User: I have a nanobody and its target, a phage head-tail adaptor.
Target sequence: MPFYKQGITDIPTYNDGKFRLFEICQTKTTNVIDYLKDTGKDIWFEELSISDRLKFEAEDRKKKITYKIRIPQIKEITSLNVVKIGNIYHKVYNTYHFTNKNGYKQTDLTLELYPRARLEEEINDKN
Starting nanobody: QVQLVESGGGLVQAGGSLRLSCAASGSISDFFYMGWYRQAPGKQREVVATSIGFKNTFYADSVKGRFTISRDNDKNTVDLQMNNLKPEDTADYYCRALSASLPEGELDYWGQGTQVTVSS

A model of the two together, with the target as the first chain:
């Protein structure tokens, strides 16, 4: 009977929140402007511990790490992506694709605050 | 613009409890971080407890097991339940919240503080 117990408590869950996936694009105009293109994808995640609070003390504030999250593995997500959690946009600072000890393929994303560029629809409406 | 307003401070006997509350008001949307700091006279401001994202919390070692931070994102409030208070907990307690908005980028707000005094 013990074989059925293997991996029983280790099935990944992704229930802490969800994000909307965006791509960073540029206009083709004379004044090149970054904008965010909505991919239409929503992805549920598990929130991971941030490597302690020192990100918010007085250390290197140039990179405002906001979340570290775990998702089912999606290798297409890169540092050219932005994720929206709630109403705040976060740039993908780092990705780590791996297979966990139980054989589940996962991706860890380290996110940083992204004061957003305009959305695609904001650009099109002005043109 | 955002105002952070703390409440719930006061005088309490050692071993007692207080609940601090902080409400954010204004036109801001989401906060990805809310937390409590304290500053005793003559000392540097120190972090007490923080709430980051959905379930990430941090507690200073001096308050672990005694203080509990809780956050209500619908009301944009963060509370600090302080139990088994000690005279060393005497300080001004400050609420902090972080968000982002165009064109400002990162938005870092502090409350005016609420005084907690723990008598022996």
């Amino acid at each position: 009977m013990p074989f059925y117990k293997q991996g029983i408590t280790d099935i990944p869950t992704y229930n802490d929140g969800k994000f909307r996936l965006f791509e960073i694009c540029q206009t083709k105009t004379t004044n090149v402007i970054d904008y965010l293109k909505d991919t239409g994808k929503d992805i549920w995640f598990e929130e991971l511990s941030i490597s302690d609070r020192l990100k918010f003390e007085a250390e290197d504030r140039k990179k405002k790490i906001t979340y570290k999250i775990r998702i089912p593995q999606i290798k297409e997500i890169t540092s050219l992506n932005v994720v929206k959690i709630g109403n705040i946009y976060h740039k993908v600072y780092n990705t780590y694709h791996f297979t966990n000890k139980n054989g589940y393929k996962q991706t860890d994303l380290t996110l940083e605050l992204y004061p957003r560029a305009r959305l695609e629809e904001e650009i099109n409406d002005k043109n | 613009q955002v105002q952070l307003v703390e409440s719930g401070g006061g005088l309490v006997q050692a071993g007692g409890s207080l609940r601090l509350s902080c409400a954010a008001s204004g036109s801001i949307s989401d906060f990805f971080y809310m937390g409590w700091y304290r500053q005793a006279p003559g000392k540097q401001r120190e972090v007490v407890a923080t709430s980051i994202g959905f379930k990430n919390t941090f507690y200073a070692d001096s308050v672990k097991g005694r203080f509990t931070i809780s956050r209500d994102n619908d009301k944009n409030t963060v509370d600090l339940q302080m139990n088994n208070l000690k005279p060393e907990d005497t300080a001004d307690y400050y609420c902090r919240a972080l968000s982002a908005s165009l064109p400002e980028g990162e938005l870092d707000y502090w409350g005016q503080g609420t005084q907690v005094t723990v008598s022996s």
How does the starting design sit?

Advisor: All of this is computed, not measured: the structures are models, and every verdict on binding comes from a predicted interface score. Residues are numbered sequentially along each chain.

In the model, all three binding loops (CDRs) touch the target. In CDR1, the binder's Asp30 hydrogen-bonds to the backbone of target Asn87, Phe32 packs against target Thr66, Ile88 and Leu113, and Tyr33 rests on target Phe56. In CDR2, Phe54 lies on target Phe45, Lys55 forms a salt bridge with target Asp16, and Asn56 hydrogen-bonds to target Glu47 and the backbone of target Leu48. In CDR3, Ala100 meets target Leu113, Leu102 meets target Arg116, and Glu106 pairs with target Lys64.

User: Take the binder's Phe32 in CDR1. What does tyrosine in place of Phe32 do?

Advisor: The predicted effect is positive, so Tyr32 joins the baseline. The new ring keeps the old contacts with target Thr66, Ile88 and Leu113. The listed gains lie elsewhere: the binder's Tyr33 and Tyr37 now hydrogen-bond to target Glu59, and the backbone of Thr57 bonds to target Lys55. Tyrosine probably suits this spot because it keeps the aromatic ring while adding a polar group.

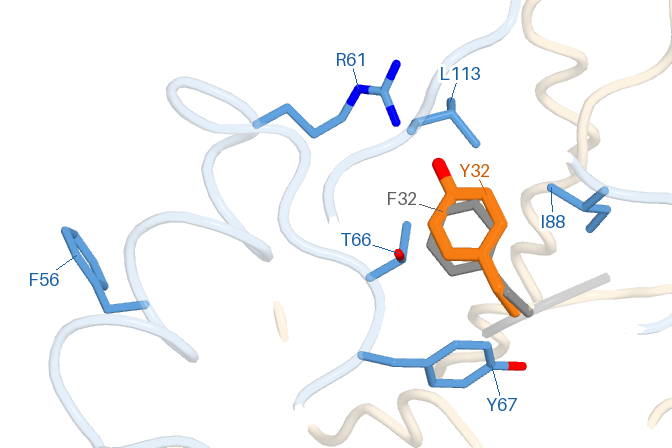
Tyrosine in place of the binder's Phe32, with the old side chain in gray, the new one in orange and target residues including Thr66, Ile88 and Leu113 in blue. Dashes in these pictures mark polar contacts in a single prediction; the text goes by what most predictions agree on, which may be fewer bonds.

User: Next, two edits together in CDR1: serine in place of Tyr32 and isoleucine in place of Tyr33.

Advisor: This variant is a far poorer predicted binder, and the baseline stands. Tyr32 was covering target Thr66, Ile88 and Leu113, and Tyr33 was hydrogen-bonded to target Glu59. With both rings gone, the model no longer places either residue reliably against the target. Losing two aromatic side chains at once likely strips away much of the loop's grip, though the pair can't show which loss matters more.

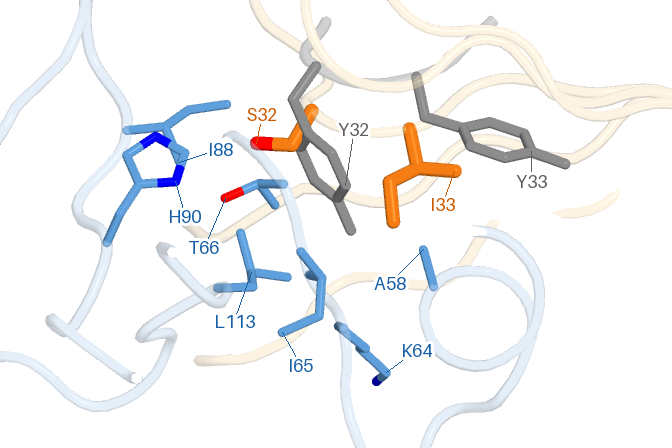
Serine in place of the binder's Tyr32 and isoleucine in place of Tyr33, near target Thr66, Ile88 and Leu113.

User: In CDR2, what about leucine in place of Asn56?

Advisor: By the score it is far inferior to the baseline. Asn56 hydrogen-bonds through its side chain to target Glu47 and to the backbone of target Leu48 and Ile50. Leu56 still packs on target Glu47 and Ser49, but all of those hydrogen bonds vanish. The likely reason is polarity: leucine's side chain cannot hydrogen-bond, and this part of the target offers polar partners.

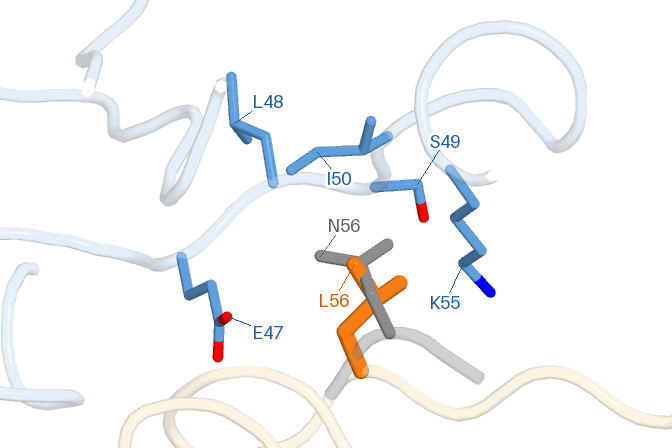
Leucine in place of the binder's Asn56, beside target Glu47, Leu48, Ser49 and Ile50.

User: Staying in CDR2, try leucine in place of Phe54 together with leucine in place of Phe58.

Advisor: The pair is a better predicted binder, and both leucines enter the baseline. At position 54, contact with target Phe45 and Glu47 persists, contact with target Tyr67 gives way to contact with target Asp16, and the backbone bond to target Glu47 remains. At position 58, Phe58 touched only target Lys55, whereas Leu58 also reaches target Asp52 and Phe56. Perhaps the smaller greasy side chains fit more comfortably, but the two edits' shares can't be separated here.

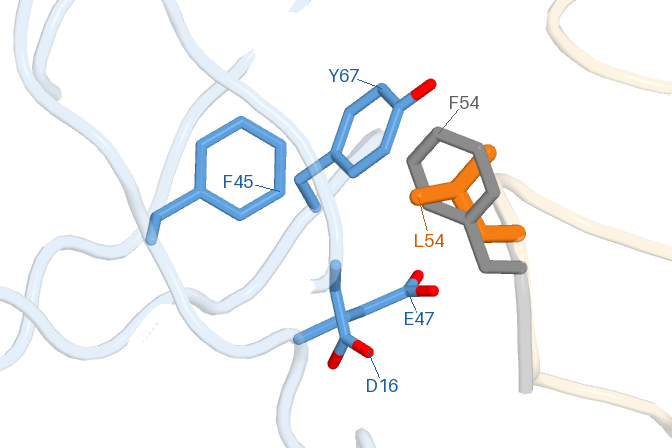
Leucine in place of the binder's Phe54, near target Asp16, Phe45, Glu47 and Tyr67.

User: Over to CDR3: valine in place of Leu102?

Advisor: The score barely moves, so the baseline keeps Leu102. Val102 still packs on target Tyr89 and Ala117 but gives up target Arg116. Both side chains are greasy and differ little in size, which may be why the trade costs nothing noticeable.

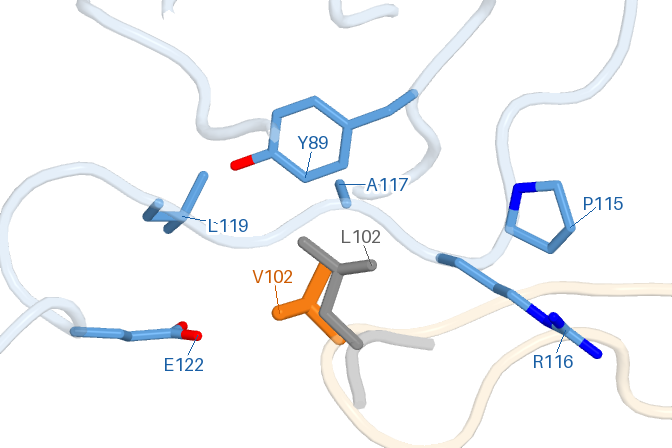
Valine in place of the binder's Leu102, near target Tyr89, Arg116 and Ala117.

User: Back in CDR2, consider aspartate in place of Thr57 with lysine in place of Leu58.

Advisor: The predicted effect is strongly negative, and neither edit is kept. Asp57 retains the backbone bond to target Lys55. Lys58 gains a salt bridge with target Glu59 and still packs on target Lys55 and Phe56, but it loses target Asp52. On paper that is nearly an even exchange, so the contacts don't account for so large a drop. One possible cost is placing lysine's positive charge close to target Lys55.

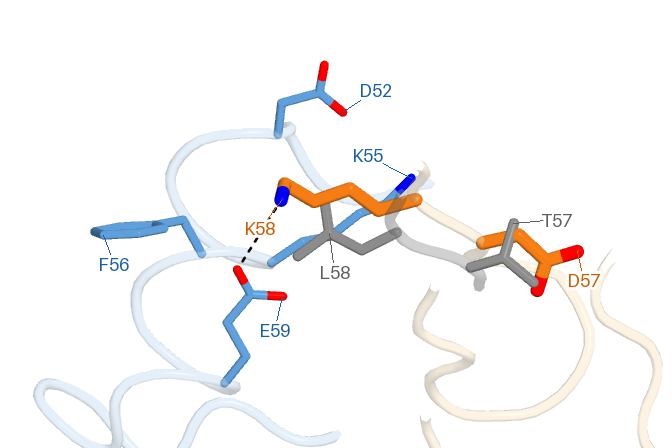
Aspartate in place of the binder's Thr57 and lysine in place of Leu58, near target Asp52, Lys55, Phe56 and Glu59.

User: What about asparagine in place of Asp30 in CDR1, combined with glutamine in place of Asn56 in CDR2?

Advisor: This variant is far inferior by the score, so Asp30 and Asn56 stay. Yet the modelled contacts hardly change. Asn30 keeps its hydrogen bonds to target Asn87, and Gln56 keeps those to target Glu47, Leu48 and Ile50, losing only some packing on target Ile50. Asn30 lacks aspartate's negative charge and Gln56 is longer than asparagine, but the contacts don't reveal which change, if either, drives the result.

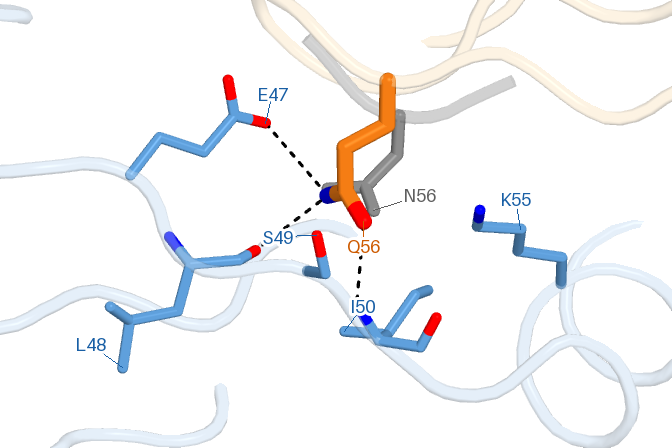
Glutamine in place of the binder's Asn56, near target Glu47, Leu48, Ser49 and Ile50.

User: And arginine in place of Asp30, on its own?

Advisor: It is a much poorer predicted binder than the baseline. Asp30 hydrogen-bonds to target Asn87, both side chain and backbone, and packs on target Ile88. Arg30 makes neither bond and only grazes those two residues. New contacts arise in CDR3, including a salt bridge between the binder's Asp108 and target Arg61, but they don't rescue the score. Arginine is bulkier and reverses the charge, which probably spoils this small polar contact.

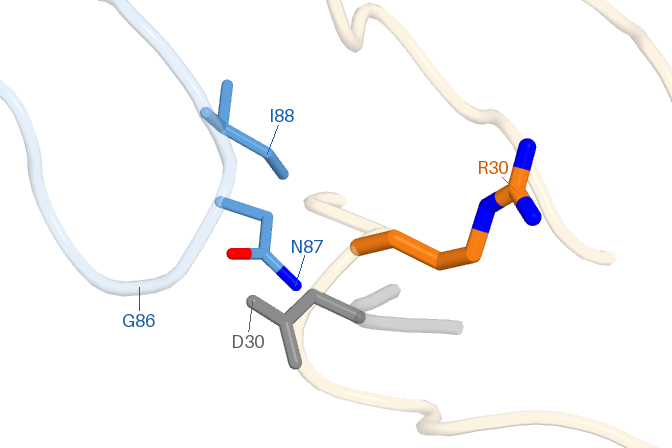
Arginine in place of the binder's Asp30, near target Gly86, Asn87 and Ile88.

User: In CDR3, how does aspartate in place of Glu106 fare?

Advisor: The predicted effect is negative, and Glu106 remains. In the current baseline model, Glu106 packs on target Leu113 and Pro115. Asp106 loses both and instead forms a salt bridge with target Lys64. The charge is the same, so the shorter side chain is the likely culprit: it appears unable to pair with the lysine and cover the neighbouring greasy surface too.

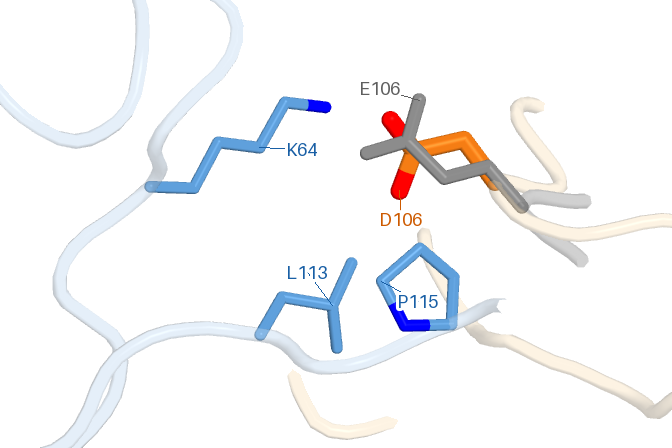
Aspartate in place of the binder's Glu106, near target Lys64, Leu113 and Pro115.

User: Gly53 sits in CDR2 with hardly any contact of its own. What does arginine in place of Gly53 do?

Advisor: It makes a far poorer predicted binder, so the glycine stays. Arg53 does pack on target Glu47 and Tyr67, where Gly53 only skimmed the surface. Meanwhile, the binder's Asp30 loses its packing on target Asn87, and Leu54 loses target Glu47. A large side chain in a tight spot plausibly disturbs its neighbours more than its own contacts repay.

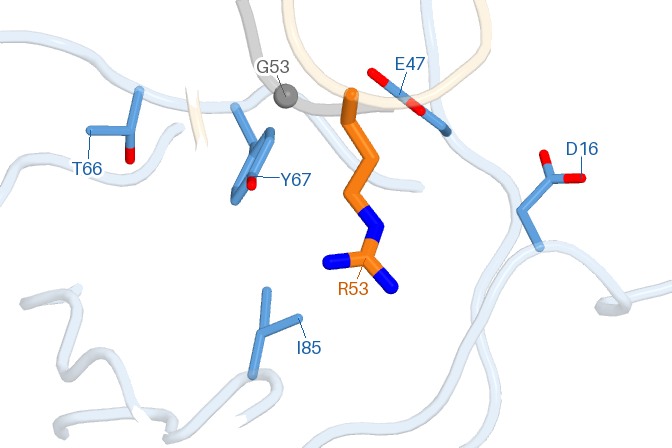
Arginine in place of the binder's Gly53, near target Glu47, Thr66 and Tyr67.

User: Now glycine in place of Pro103, in CDR3.

Advisor: This variant is superior by the score, and Gly103 joins the baseline. The contacts offer no explanation: proline and glycine alike just skim target Arg116. Glycine makes the chain more flexible than proline does, so the loop may settle better, but that is only a guess.

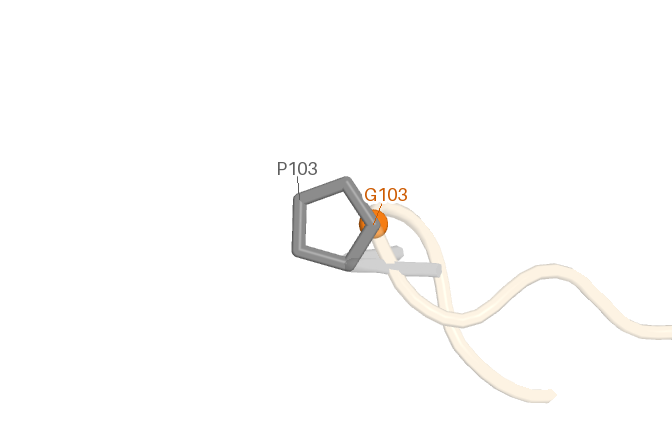
Glycine in place of the binder's Pro103, at a position with no target residue close enough to be drawn.

User: Also in CDR3, what about arginine in place of Ala100?

Advisor: The predicted effect is strongly negative, and Ala100 is retained. Ala100 packs on target Leu113 and Pro115. Arg100 keeps both, adds target Tyr89 and Tyr114, and hydrogen-bonds to the backbone of target Tyr114. Elsewhere, though, the binder's Leu102 loses target Arg116 and Glu106 loses target Pro115. Arginine's bulk probably crowds a place that suits a small residue.

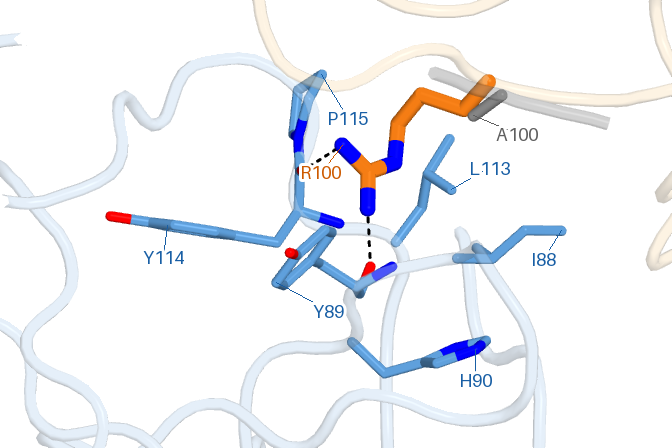
Arginine in place of the binder's Ala100, near target Tyr89, Leu113, Tyr114 and Pro115.

User: Returning to CDR2, try valine in place of Asn56.

Advisor: Valine gives a far poorer predicted binder. Val56 touches only target Glu47, and the side-chain hydrogen bonds to target Glu47, Leu48 and Ile50 are gone. As with leucine here, the likely problem is a greasy side chain that cannot hydrogen-bond.

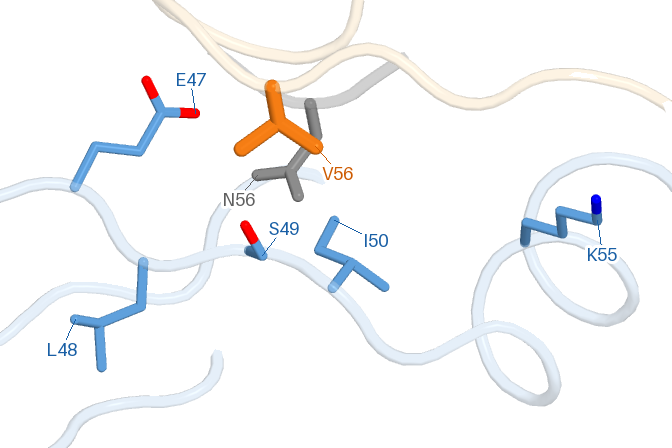
Valine in place of the binder's Asn56, near target Glu47, Leu48, Ser49 and Ile50.

User: And arginine in place of Gly105, in CDR3?

Advisor: It is far inferior to the baseline by the score. Gly105 only brushes target Pro115 and Arg116, and Arg105 does no more than brush Pro115. The backbone of the binder's Gly103 gains a bond to target Pro115, but Asp30 loses its hydrogen bond to the backbone of target Asn87. A likely factor is a bulky positive charge placed near target Arg116, which is also positive.

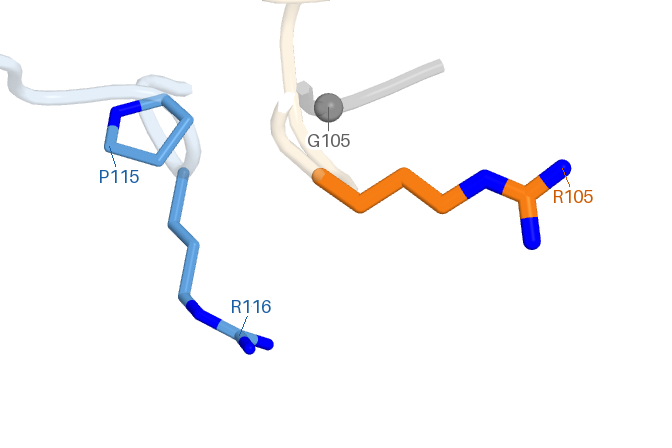
Arginine in place of the binder's Gly105, near target Pro115 and Arg116.

User: Next, methionine in place of Tyr33 in CDR1, with arginine in place of Leu102 in CDR3.

Advisor: The variant is roughly level with the baseline, which stays unchanged. Position 33 only skims target Glu59 before and after. Arg102 keeps target Tyr89, Ala117 and Leu119, gives up packing on target Arg116, and gains a salt bridge with target Glu122. Glu106, however, loses its packing on target Lys64. Gains and losses may simply offset one another, and the pairing could hide opposite effects.

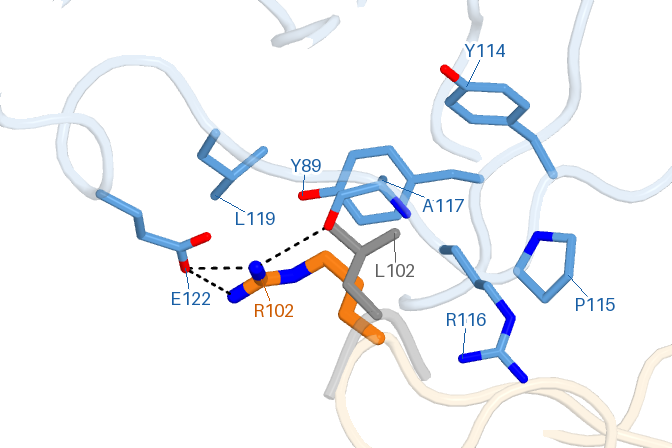
Arginine in place of the binder's Leu102, near target Tyr89, Arg116, Ala117, Leu119 and Glu122.

User: In CDR2, how about phenylalanine in place of Leu54 and asparagine in place of Leu58?

Advisor: The pair is a poorer predicted binder, so both leucines remain. Phe54 gains target Tyr67 and Ile85 but leaves target Asp16, while keeping its backbone bond to target Glu47. Asn58 merely grazes target Asp52 and loses target Lys55 and Phe56. Replacing a greasy side chain with a short polar one at 58 probably hurts, though the variant doesn't isolate it.

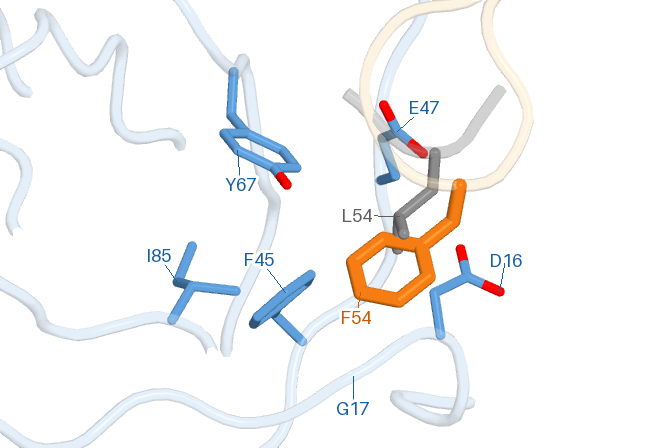
Phenylalanine in place of the binder's Leu54, near target Asp16, Phe45, Glu47, Tyr67 and Ile85.

User: Finally, lysine in place of Leu54 alone.

Advisor: The predicted effect is negative, and Leu54 stays. Lys54 hydrogen-bonds to the backbone of target Asp16 and still packs on that residue, and its own backbone keeps the bond to target Glu47. What disappears is the packing on target Phe45 and Glu47. A charged side chain is likely a poor substitute for a greasy one beside a phenylalanine.

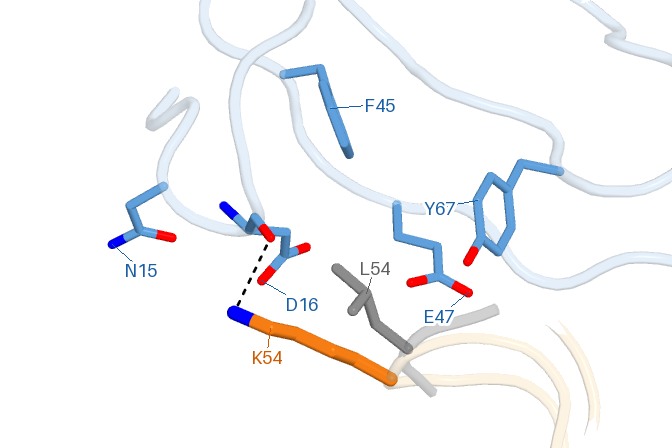
Lysine in place of the binder's Leu54, near target Asp16, Phe45 and Glu47.

User: Which design is best overall, then, and what does this target want from a binder?

Advisor: The best is the baseline carrying Tyr32, Leu54, Leu58 and Gly103, which is predicted to be far superior to the start.
Final nanobody: QVQLVESGGGLVQAGGSLRLSCAASGSISDFYYMGWYRQAPGKQREVVATSIGLKNTLYADSVKGRFTISRDNDKNTVDLQMNNLKPEDTADYYCRALSASLGEGELDYWGQGTQVTVSS

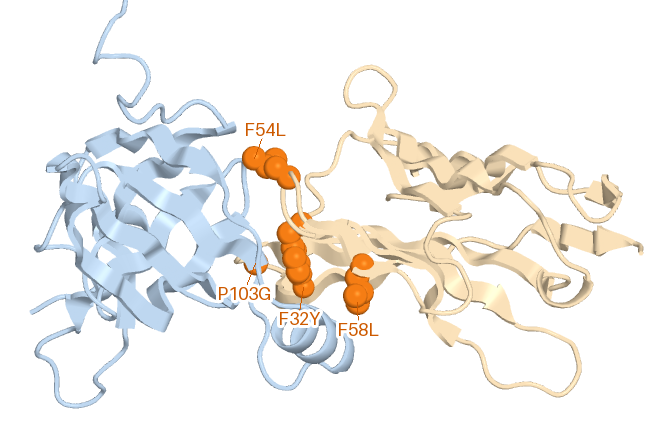
The whole final complex, with the target in pale blue, the binder in pale orange and the side chains that differ from the start as orange spheres.

In CDR1, the predictions favor an aromatic residue at 32, against target Thr66, Ile88 and Leu113, with tyrosine ahead of phenylalanine. They favor aspartate at 30, beside target Asn87; arginine there fares far worse, while asparagine was seen only alongside another edit.

CDR2 carries much of the interface. Position 56 wants asparagine, whose side chain bonds to target Glu47, Leu48 and Ile50: leucine and valine both fail badly in the predictions, and glutamine does so in a pair. Position 54 favors leucine over lysine, against target Phe45. Leucine also looks suitable at 58, over target Asp52, Lys55 and Phe56, but every edit there came with another. Lys55 keeps a salt bridge with target Asp16 in the final model, though no variant tests it.

In CDR3, the predictions favor glutamate over the shorter aspartate at 106, near target Lys64, Leu113 and Pro115, and small alanine at 100. Position 102 is tolerant: valine scores about the same as leucine, as does arginine in a pair. Glycine is preferred to proline at 103, for reasons the contacts don't show.

What to avoid is large, charged arginine at 30, 53, 100 or 105, and greasy side chains at 56. Extra contacts are no guarantee either: arginine at 53 and at 100 gains some of its own, yet both variants are predicted to bind far worse.